Antibody Fv variants against a clostridial 4-hydroxybenzoyl-CoA thioesterase

The starting design is an antibody Fv that the modelling cannot place reliably on its target, 4-hydroxybenzoyl-CoA thioesterase from Clostridia. All structures and outcomes here are computational estimates, and none has been measured.

Starting design: VH: EVTLKESGPALVKPTQTLTLTCTFSGFSLSTGAIGVGWIRQPPGKALEWLANIYGNGRKDYNPSLKNRLTISKDTSKNQVVLTMTNMDPVDTATYYCARARIIYFDVWGQGTMVTVSS VL: DIQMTQSPSSLSASVGDRVTITCLASEDIYVLLAWYQQKPGKAPKLLIYAASSLESGVPSRFSGSGSGTDYTLTISSLQPEDFATYYCQQNISYSLTFGGGTKVEIK

Target: MISESKIIVRYQETDQMGIAHHSVYPVWFEVARTDFIKKLGITYSEIEKMGVMLPLTEVTCKYYKGTRYEDELTVTARVLSVSPSRMTFGYQVFLPGEKRPVSEGTTSHGFVDSGTFRAMNLKKRFPKLYQDLFDSIELRDAGG

Computed backbone of the complex, before any changes:
């Protein structure tokens, strides 16, 4: 599964030349991750009602080409890996009509009980949700 | 456009095996997040889930019918096949196939009526 | 298996009425619930997923709410085209189960 999110670069996300700051890309990744979870059929707030949080433990970002004020971006999200204790998302950022991403990155997350704020084993606690996340990983030869 | 269409016999005799084919277009079984499921509905009665198959080959079956059901796919033909053994008049129903997202069925076929009688 | 109990089994209401349908799960389903609409002679259509998320193209008069075991579908102002049977379905377990349905009839 891959989600696509549309982002319009905001003035306050740019420098005086209208170029997006490197620091806004993880925020765009968060939008895409939120849309990915919703595409599974649930929202972040609904996941918290289940008692699960996904705190961020690591972010990576690579920048190939700058983006500008009012650019219409497509930000993709997908699951790269899932274990009982954590998962990793992958992201790509595209300009309209371009086949190569202008940026890409990853986020890594632990599974945490929202009531105690302690690590949980998702496979034991919610085995179907764990399997659904694991199965959302793209097949090697699959299109979009 | 995503479409699914059920095909199979309209009439089956008791004890025979039913084979239904779902032919779909507008998507492929590309990941474990996308699947095809079978749901049936006896005349005037509620929906009953039968089985799902996903792009990674994962299969889930209704536990009360598991011994009678087999689901398979042919990704080169965009087809999913359901086999149900030992048919009985109580199995008379409309049989639907639907695209399974991990959590819900978002596109349904029109259904095919299967009558089980002598 | 998780049992899904819908109530009422049927109801009659006038155009413009607020209609409420409930779905009770035998155990916590953690908001992993979908609502489907089925018109006579037609296949079911997805309305709502994850208890409260509206499927694309579904009119805004439809809304879903609930948590734990208790879930509700609301039609804020019933329209003639809303004559149908409505089903809930849980997706927390590997054994997917539907509710018994609620038939909505217009007076």
């Amino acid at each position: 599964m891959i989600s696509e999110s549309k982002i319009i670069v905001r003035y306050q996300e740019t420098d005086q030349m209208g170029i997006a700051h490197h620091s806004v890309y993880p925020v765009w990744f968060e939008v895409a991750r939120t849309d990915f979870i919703k595409k599974l059929g649930i929202t972040y707030s609904e996941i918290e009602k289940m008692g699960v949080m996904l705190p961020l433990t690591e972010v990576t970002c690579k920048y190939y080409k700058g983006t500008r004020y009012e650019d219409e971006l497509t930000v993709t999200a997908r699951v790269l890996s899932v274990s009982p204790s954590r998962m990793t998302f992958g992201y790509q950022v595209f300009l309209p009509g371009e086949k190569r991403p202008v940026s890409e990155g990853t986020t890594s997350h632990g599974f945490v009980d929202s009531g105690t704020f302690r690590a949980m084993n998702l496979k034991k606690r919610f085995p179907k949700l764990y399997q659904d996340l694991f199965d959302s990983i793209e097949l090697r030869d699959a299109g979009g | 456009e995503v479409t699914l269409k059920e095909s199979g016999p309209a009439l089956v005799k008791p004890t025979q095996t039913l084979t239904l084919t779902c032919t779909f277009s507008g998507f492929s079984l590309s990941t474990g997040a996308i699947g095809v499921g079978w749901i049936r509905q006896p005349p005037g009665k509620a929906l009953e889930w039968l089985a799902n198959i996903y792009g990674n080959g994962r299969k889930d079956y209704n536990p009360s019918l598991k011994n009678r059901l087999t689901i398979s796919k042919d990704t080169s033909k965009n087809q999913v096949v359901l086999t149900m053994t030992n048919m009985d008049p109580v199995d008379t129903a409309t049989y639907y196939c639907a695209r399974a997202r991990i959590i819900y069925f978002d596109v349904w076929g029109q259904g095919t009526m299967v009558t089980v009688s002598s | 298996d998780i049992q899904m109990t819908q109530s009422p089994s049927s109801l009659s209401a006038s155009v413009g009425d607020r209609v409420t349908i409930t779905c009770l799960a035998s155990e916590d389903i953690y908001v992993l619930l979908a609502w489907y609409q089925q018109k006579p002679g037609k296949a079911p259509k997805l309305l709502i997923y994850a208890a409260s998320s509206l499927e694309s193209g579904v009119p805004s008069r439809f809304s879903g709410s609930g948590s734990g075991t208790d879930y509700t579908l609301t039609i804020s102002s019933l329209q003639p085209e809303d004559f149908a049977t409505y089903y809930c379905q849980q997706n927390i377990s590997y054994s997917l189960t539907f509710g018994g349905g609620t038939k909505v009839e217009i007076k």

Binder residues are marked VH or VL, and target residues carry no chain label. Numbering runs sequentially along each chain and follows no antibody scheme. Each candidate is compared with its parent, the best design so far.

1. VH Asn56 to Ser, in CDR-H2, ranks higher than the starting design. The Fv now takes a defined position, with the serine resting against target Asp135. A small hydroxyl side chain plausibly suits this acidic neighbour, though the asparagine has no reliable contacts to compare. This candidate becomes the parent.

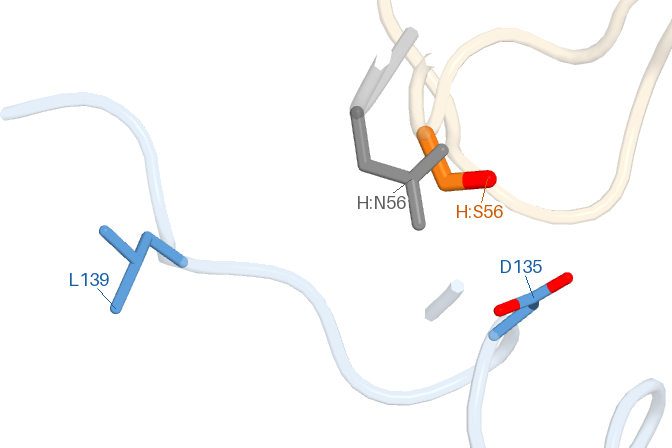
VH Asn56 to Ser near target Asp135 and Leu139, with the old side chain gray, the new one orange and target residues blue. Only one of the repeated predictions is pictured each time, with dashes for its possible hydrogen bonds; only those that persist from model to model count as bonds in the text.

2. VH Ala33 to Pro, in CDR-H1, leaves the ranking about level. The alanine only grazes target Leu40, whereas the proline ring lies against both Leu40 and Asp132. Elsewhere, VL Asn91 loses its hydrogen bond to target Lys128. The added packing brings no net benefit in this background, and the parent stays.

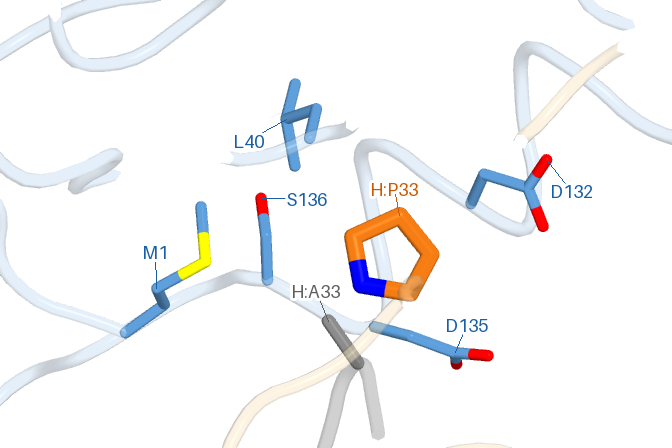
VH Ala33 to Pro among target Met1, Leu40, Asp132, Asp135 and Ser136.

3. VH Ile103 to Leu, in CDR-H3, is predicted to destabilize the complex severely. The isoleucine sits against target Ile42, but with leucine the Fv has no dependable placement. The two side chains match in size and hydrophobicity and differ in where they branch, and the contacts do not explain so large a drop. The mutation is set aside.

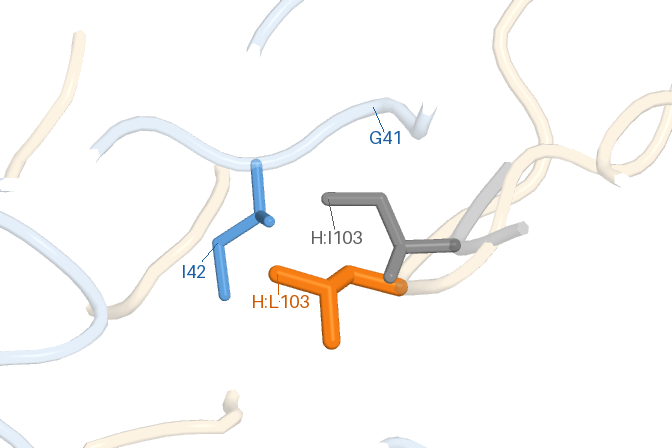
VH Ile103 to Leu beside target Gly41 and Ile42.

4. With VH Arg58 to Tyr, in CDR-H2, the modelled interaction gets much weaker. The arginine forms salt bridges with target Asp132 and Asp135 and leans on Gln131, despite the nearby positive charge of Lys128. With tyrosine, no clear binding position emerges, probably because a neutral ring cannot replace the charge pairing. The arginine stays.

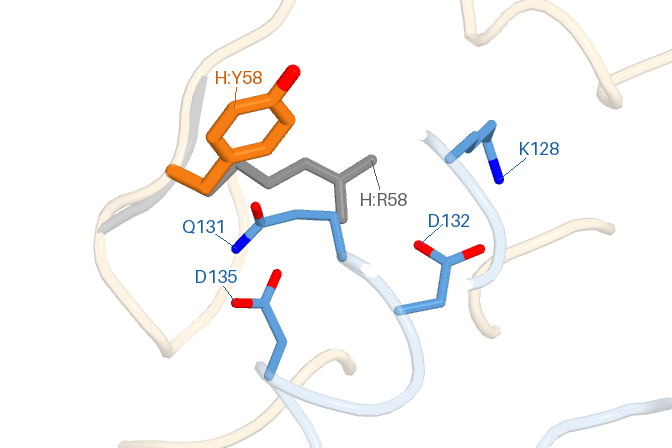
VH Arg58 to Tyr, overlaid on the parent's pose, with target Lys128, Gln131, Asp132 and Asp135.

5. VH Arg101 to Met, in CDR-H3, is predicted to boost binding. The arginine just reaches target Lys39, while the methionine lightly brushes Lys39, Leu40 and Gly41. A long, uncharged side chain may be a better neighbour for a lysine and a leucine, although such faint contacts make this a tentative reading. The mutation is carried forward.

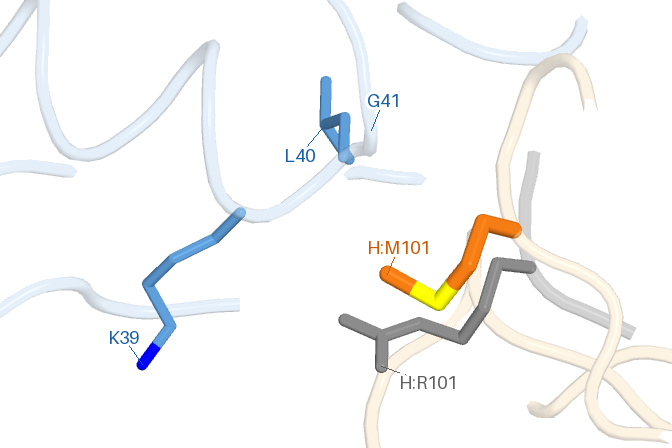
VH Arg101 to Met beside target Lys39, Leu40 and Gly41.

6. VL Val31 to Asp, in CDR-L1, ranks far lower. The valine fits against target Lys49 and Met50, both in a helix. The aspartate keeps only a glancing contact with Lys49 and forms no salt bridge, and VH Ile102 also comes away from target Ile42. This spot appears to reward nonpolar packing more than a charge opposite to the lysine's, and the valine is retained.

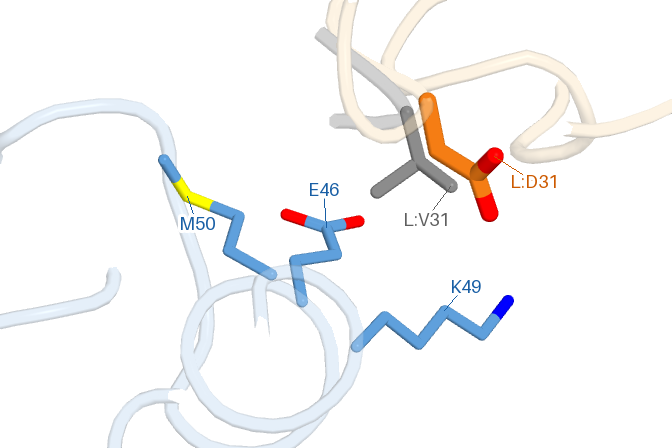
VL Val31 to Asp near target Glu46, Lys49 and Met50.

7. VH Ile102 to Phe, in CDR-H3, is predicted to diminish binding. The isoleucine nestles against target Leu40, Ile42 and Asp132, while its backbone hydrogen-bonds to Lys128 and to the backbone of Leu40. Phenylalanine keeps the Ile42 contact and the Lys128 bond and adds packing against Lys128 and Leu129, but gives up Leu40 and Asp132. Packing is also lost between VH Ile103 and Ile42, VL Ile92 and Phe126, and VL Tyr94 and Lys128. The bulkier ring seems to disturb the fit of both chains, and the parent is unchanged.

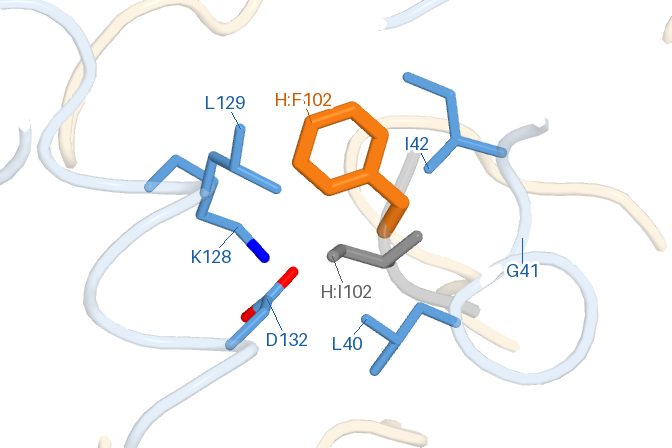
VH Ile102 to Phe among target Leu40, Gly41, Ile42, Lys128, Leu129 and Asp132.

8. With VL Asn91 to Ser, in CDR-L3, the modelled interaction gets stronger. The asparagine's hydrogen bond to target Lys128 gives way to a marginal contact, while VH Tyr104 gains a hydrogen bond to the backbone of target Gly41. The smaller side chain may let CDR-H3 settle better, so a local loss can accompany an overall gain. This candidate is the new parent.

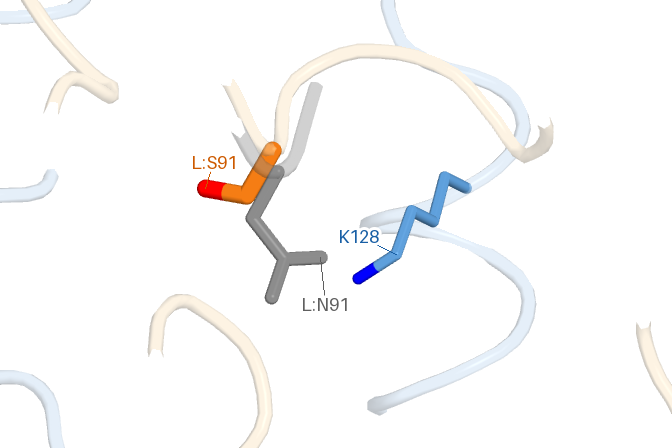
VL Asn91 to Ser next to target Lys128.

9. VH Ala33 to Pro, now on a parent carrying VH Met101 and VL Ser91, is predicted to stabilize the complex. Here the alanine meets only target Ser136, whereas proline spans Leu40, Asp132, Asp135 and Ser136. VH Thr31 loses contact with target Met1. The proline covers more of the target than in candidate 2, which may be why a previously neutral mutation now helps. It is kept.

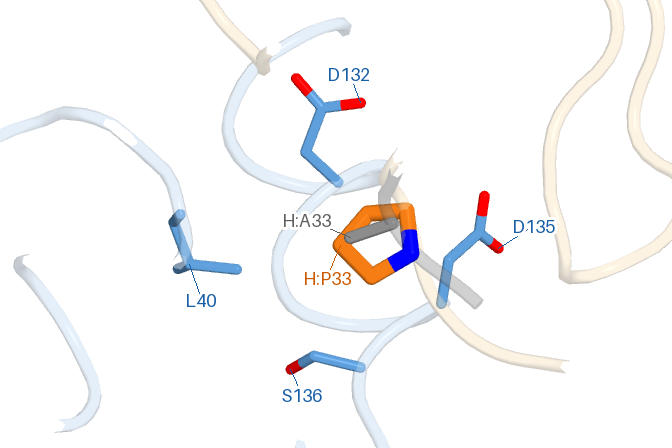
VH Ala33 to Pro with target Leu40, Asp132, Asp135 and Ser136.

10. VH Ile103 to Leu, repeated on the current parent, ranks about the same. Either side chain lies against target Ile42. VL Leu32 picks up target Phe126 as VL Tyr30 lets go of Met50, changes that may cancel. The contrast with candidate 3 suggests that the intervening mutations together make the interface more tolerant. The parent keeps isoleucine.

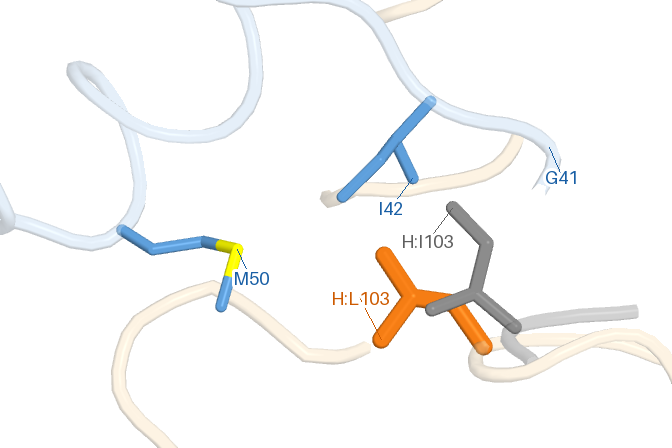
VH Ile103 to Leu near target Gly41, Ile42 and Met50.

11. VH Tyr104 to Ala, in CDR-H3, ranks lower. The tyrosine covers target Gly41 and hydrogen-bonds to its backbone, while alanine makes no lasting contact. VH Met101 packs more closely on Gly41, apparently without making up the loss. Glycine leaves the backbone of this target loop accessible, which probably suits a ring with a hydroxyl at its tip. The tyrosine remains.

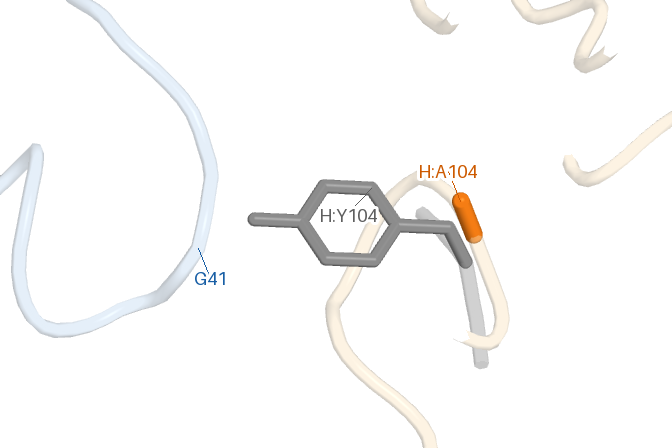
VH Tyr104 to Ala beside target Gly41.

12. VH Met101 to Gly is predicted to diminish binding sharply. The methionine's light contacts with target Lys39, Leu40 and Gly41 disappear, and VH Ile102 no longer rests on target Ile42. Because methionine touches so little, the cost is probably indirect: glycine allows more backbone freedom and may loosen CDR-H3. The mutation is not kept.

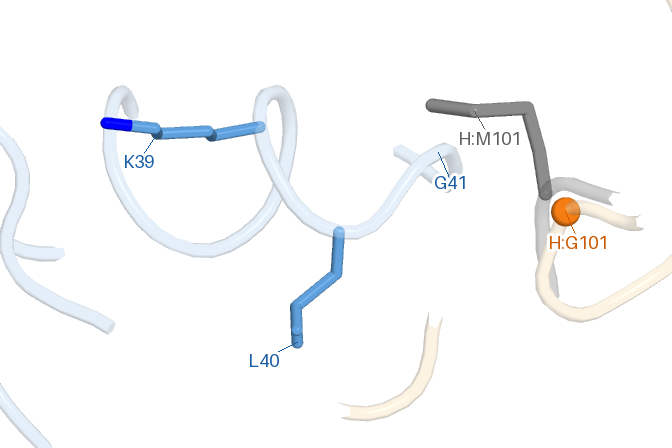
VH Met101 to Gly near target Lys39, Leu40 and Gly41.

13. With VL Tyr30 to Gln, in CDR-L1, the modelled interaction gets weaker. The tyrosine lies against target Met50 and Phe126. Glutamine keeps Phe126 and gains packing and a hydrogen bond with Arg125, but loses Met50. Nearby, VL Leu32 gains contact with Phe126 and VL Val31 parts from Lys49. The new bond seems a poor exchange for packing on Lys49 and Met50, and the parent stands.

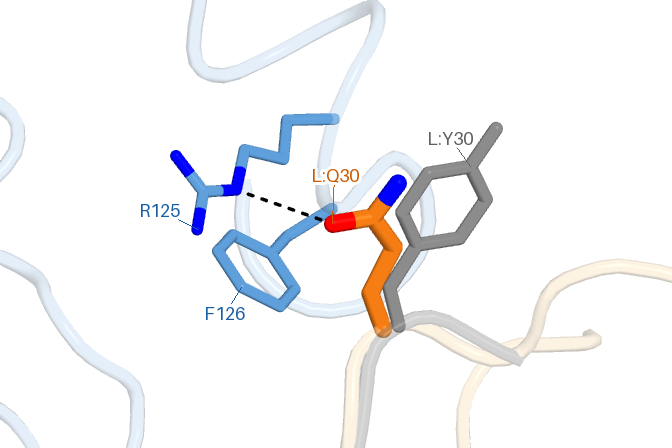
VL Tyr30 to Gln, with the parent overlaid on the candidate's pose, near target Arg125 and Phe126.

14. VL Tyr30 to Phe leaves predicted binding essentially unchanged. Phenylalanine preserves the contacts with target Met50 and Phe126 and also meets Arg125. Taken with the glutamine result, this suggests that the aromatic ring matters and the hydroxyl is dispensable. The parent retains tyrosine.

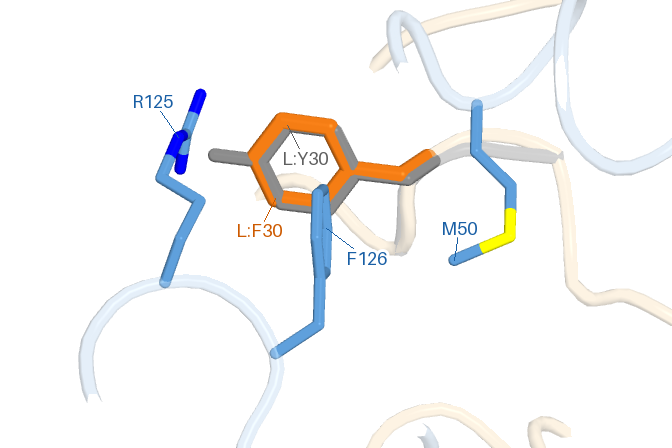
VL Tyr30 to Phe among target Met50, Arg125 and Phe126.

15. VH Arg58 to Gln is predicted to destabilize the complex greatly. Without the arginine's salt bridges to target Asp132 and Asp135, the Fv again cannot be placed with confidence. Flexible, polar glutamine fares much as tyrosine does, which points to a need for positive charge, perhaps along with arginine's reach. The parent stays.

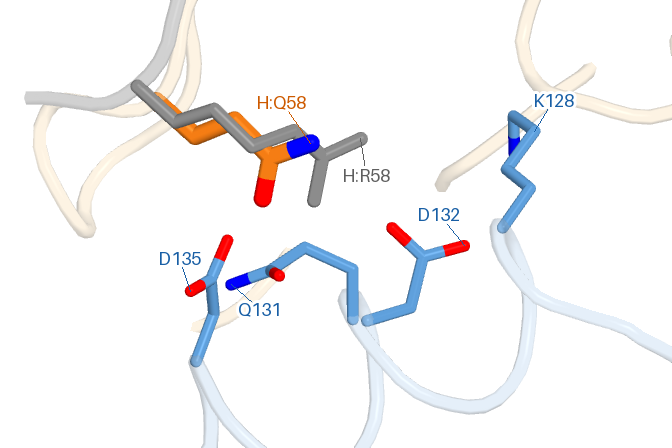
VH Arg58 to Gln, overlaid on the parent's pose, with target Lys128, Gln131, Asp132 and Asp135.

The best design overall is candidate 9, which combines VH Ala33 to Pro, VH Asn56 to Ser, VH Arg101 to Met and VL Asn91 to Ser. It ranks far higher than the starting design, and its interface is predicted with confidence.

Final design: VH: EVTLKESGPALVKPTQTLTLTCTFSGFSLSTGPIGVGWIRQPPGKALEWLANIYGSGRKDYNPSLKNRLTISKDTSKNQVVLTMTNMDPVDTATYYCARAMIIYFDVWGQGTMVTVSS VL: DIQMTQSPSSLSASVGDRVTITCLASEDIYVLLAWYQQKPGKAPKLLIYAASSLESGVPSRFSGSGSGTDYTLTISSLQPEDFATYYCQQSISYSLTFGGGTKVEIK

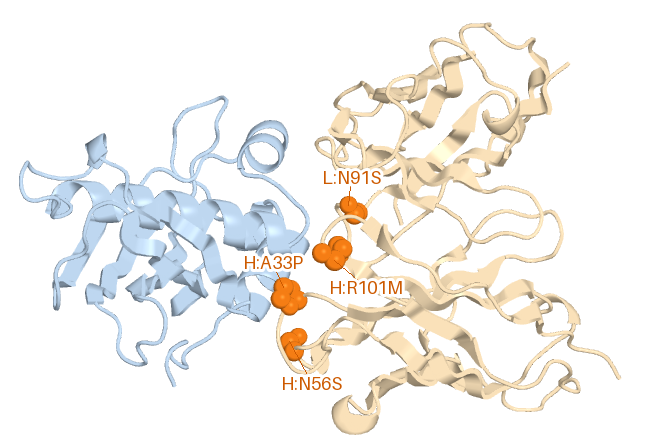
The final complex, with the target pale blue, the binder pale orange and side chains that differ from the start as orange spheres.

The predictions favor a binder whose CDR-H3 fits closely along target Leu40, Gly41 and Ile42. That means isoleucine at VH 102, a branched aliphatic residue at VH 103 (isoleucine is the safer choice) and tyrosine at VH 104 to reach the Gly41 backbone. A long, neutral methionine is preferred at VH 101. At target Asp132 and Asp135, they favor arginine at VH 58 for its salt bridges, proline at VH 33 for packing, and serine at VH 56, which hydrogen-bonds to Asp135 in the final model.

On VL, the predictions favor an aromatic ring at position 30 against target Met50 and Phe126, a compact nonpolar residue at 31 and a small serine at 91. The final model also has hydrogen bonds from VL Ser52 to Lys49, VL Ser53 to Glu46 and VL Tyr94 to the Pro127 backbone, though no candidate tests these positions.

The predictions argue against neutral replacements for VH Arg58, glycine at VH 101, a bulky ring at VH 102, truncation of VH Tyr104, loss of the ring at VL 30 and an acidic residue at VL 31. They also favor retesting a mutation once the parent has changed, since both VH Pro33 and VH Leu103 rank differently in different backgrounds.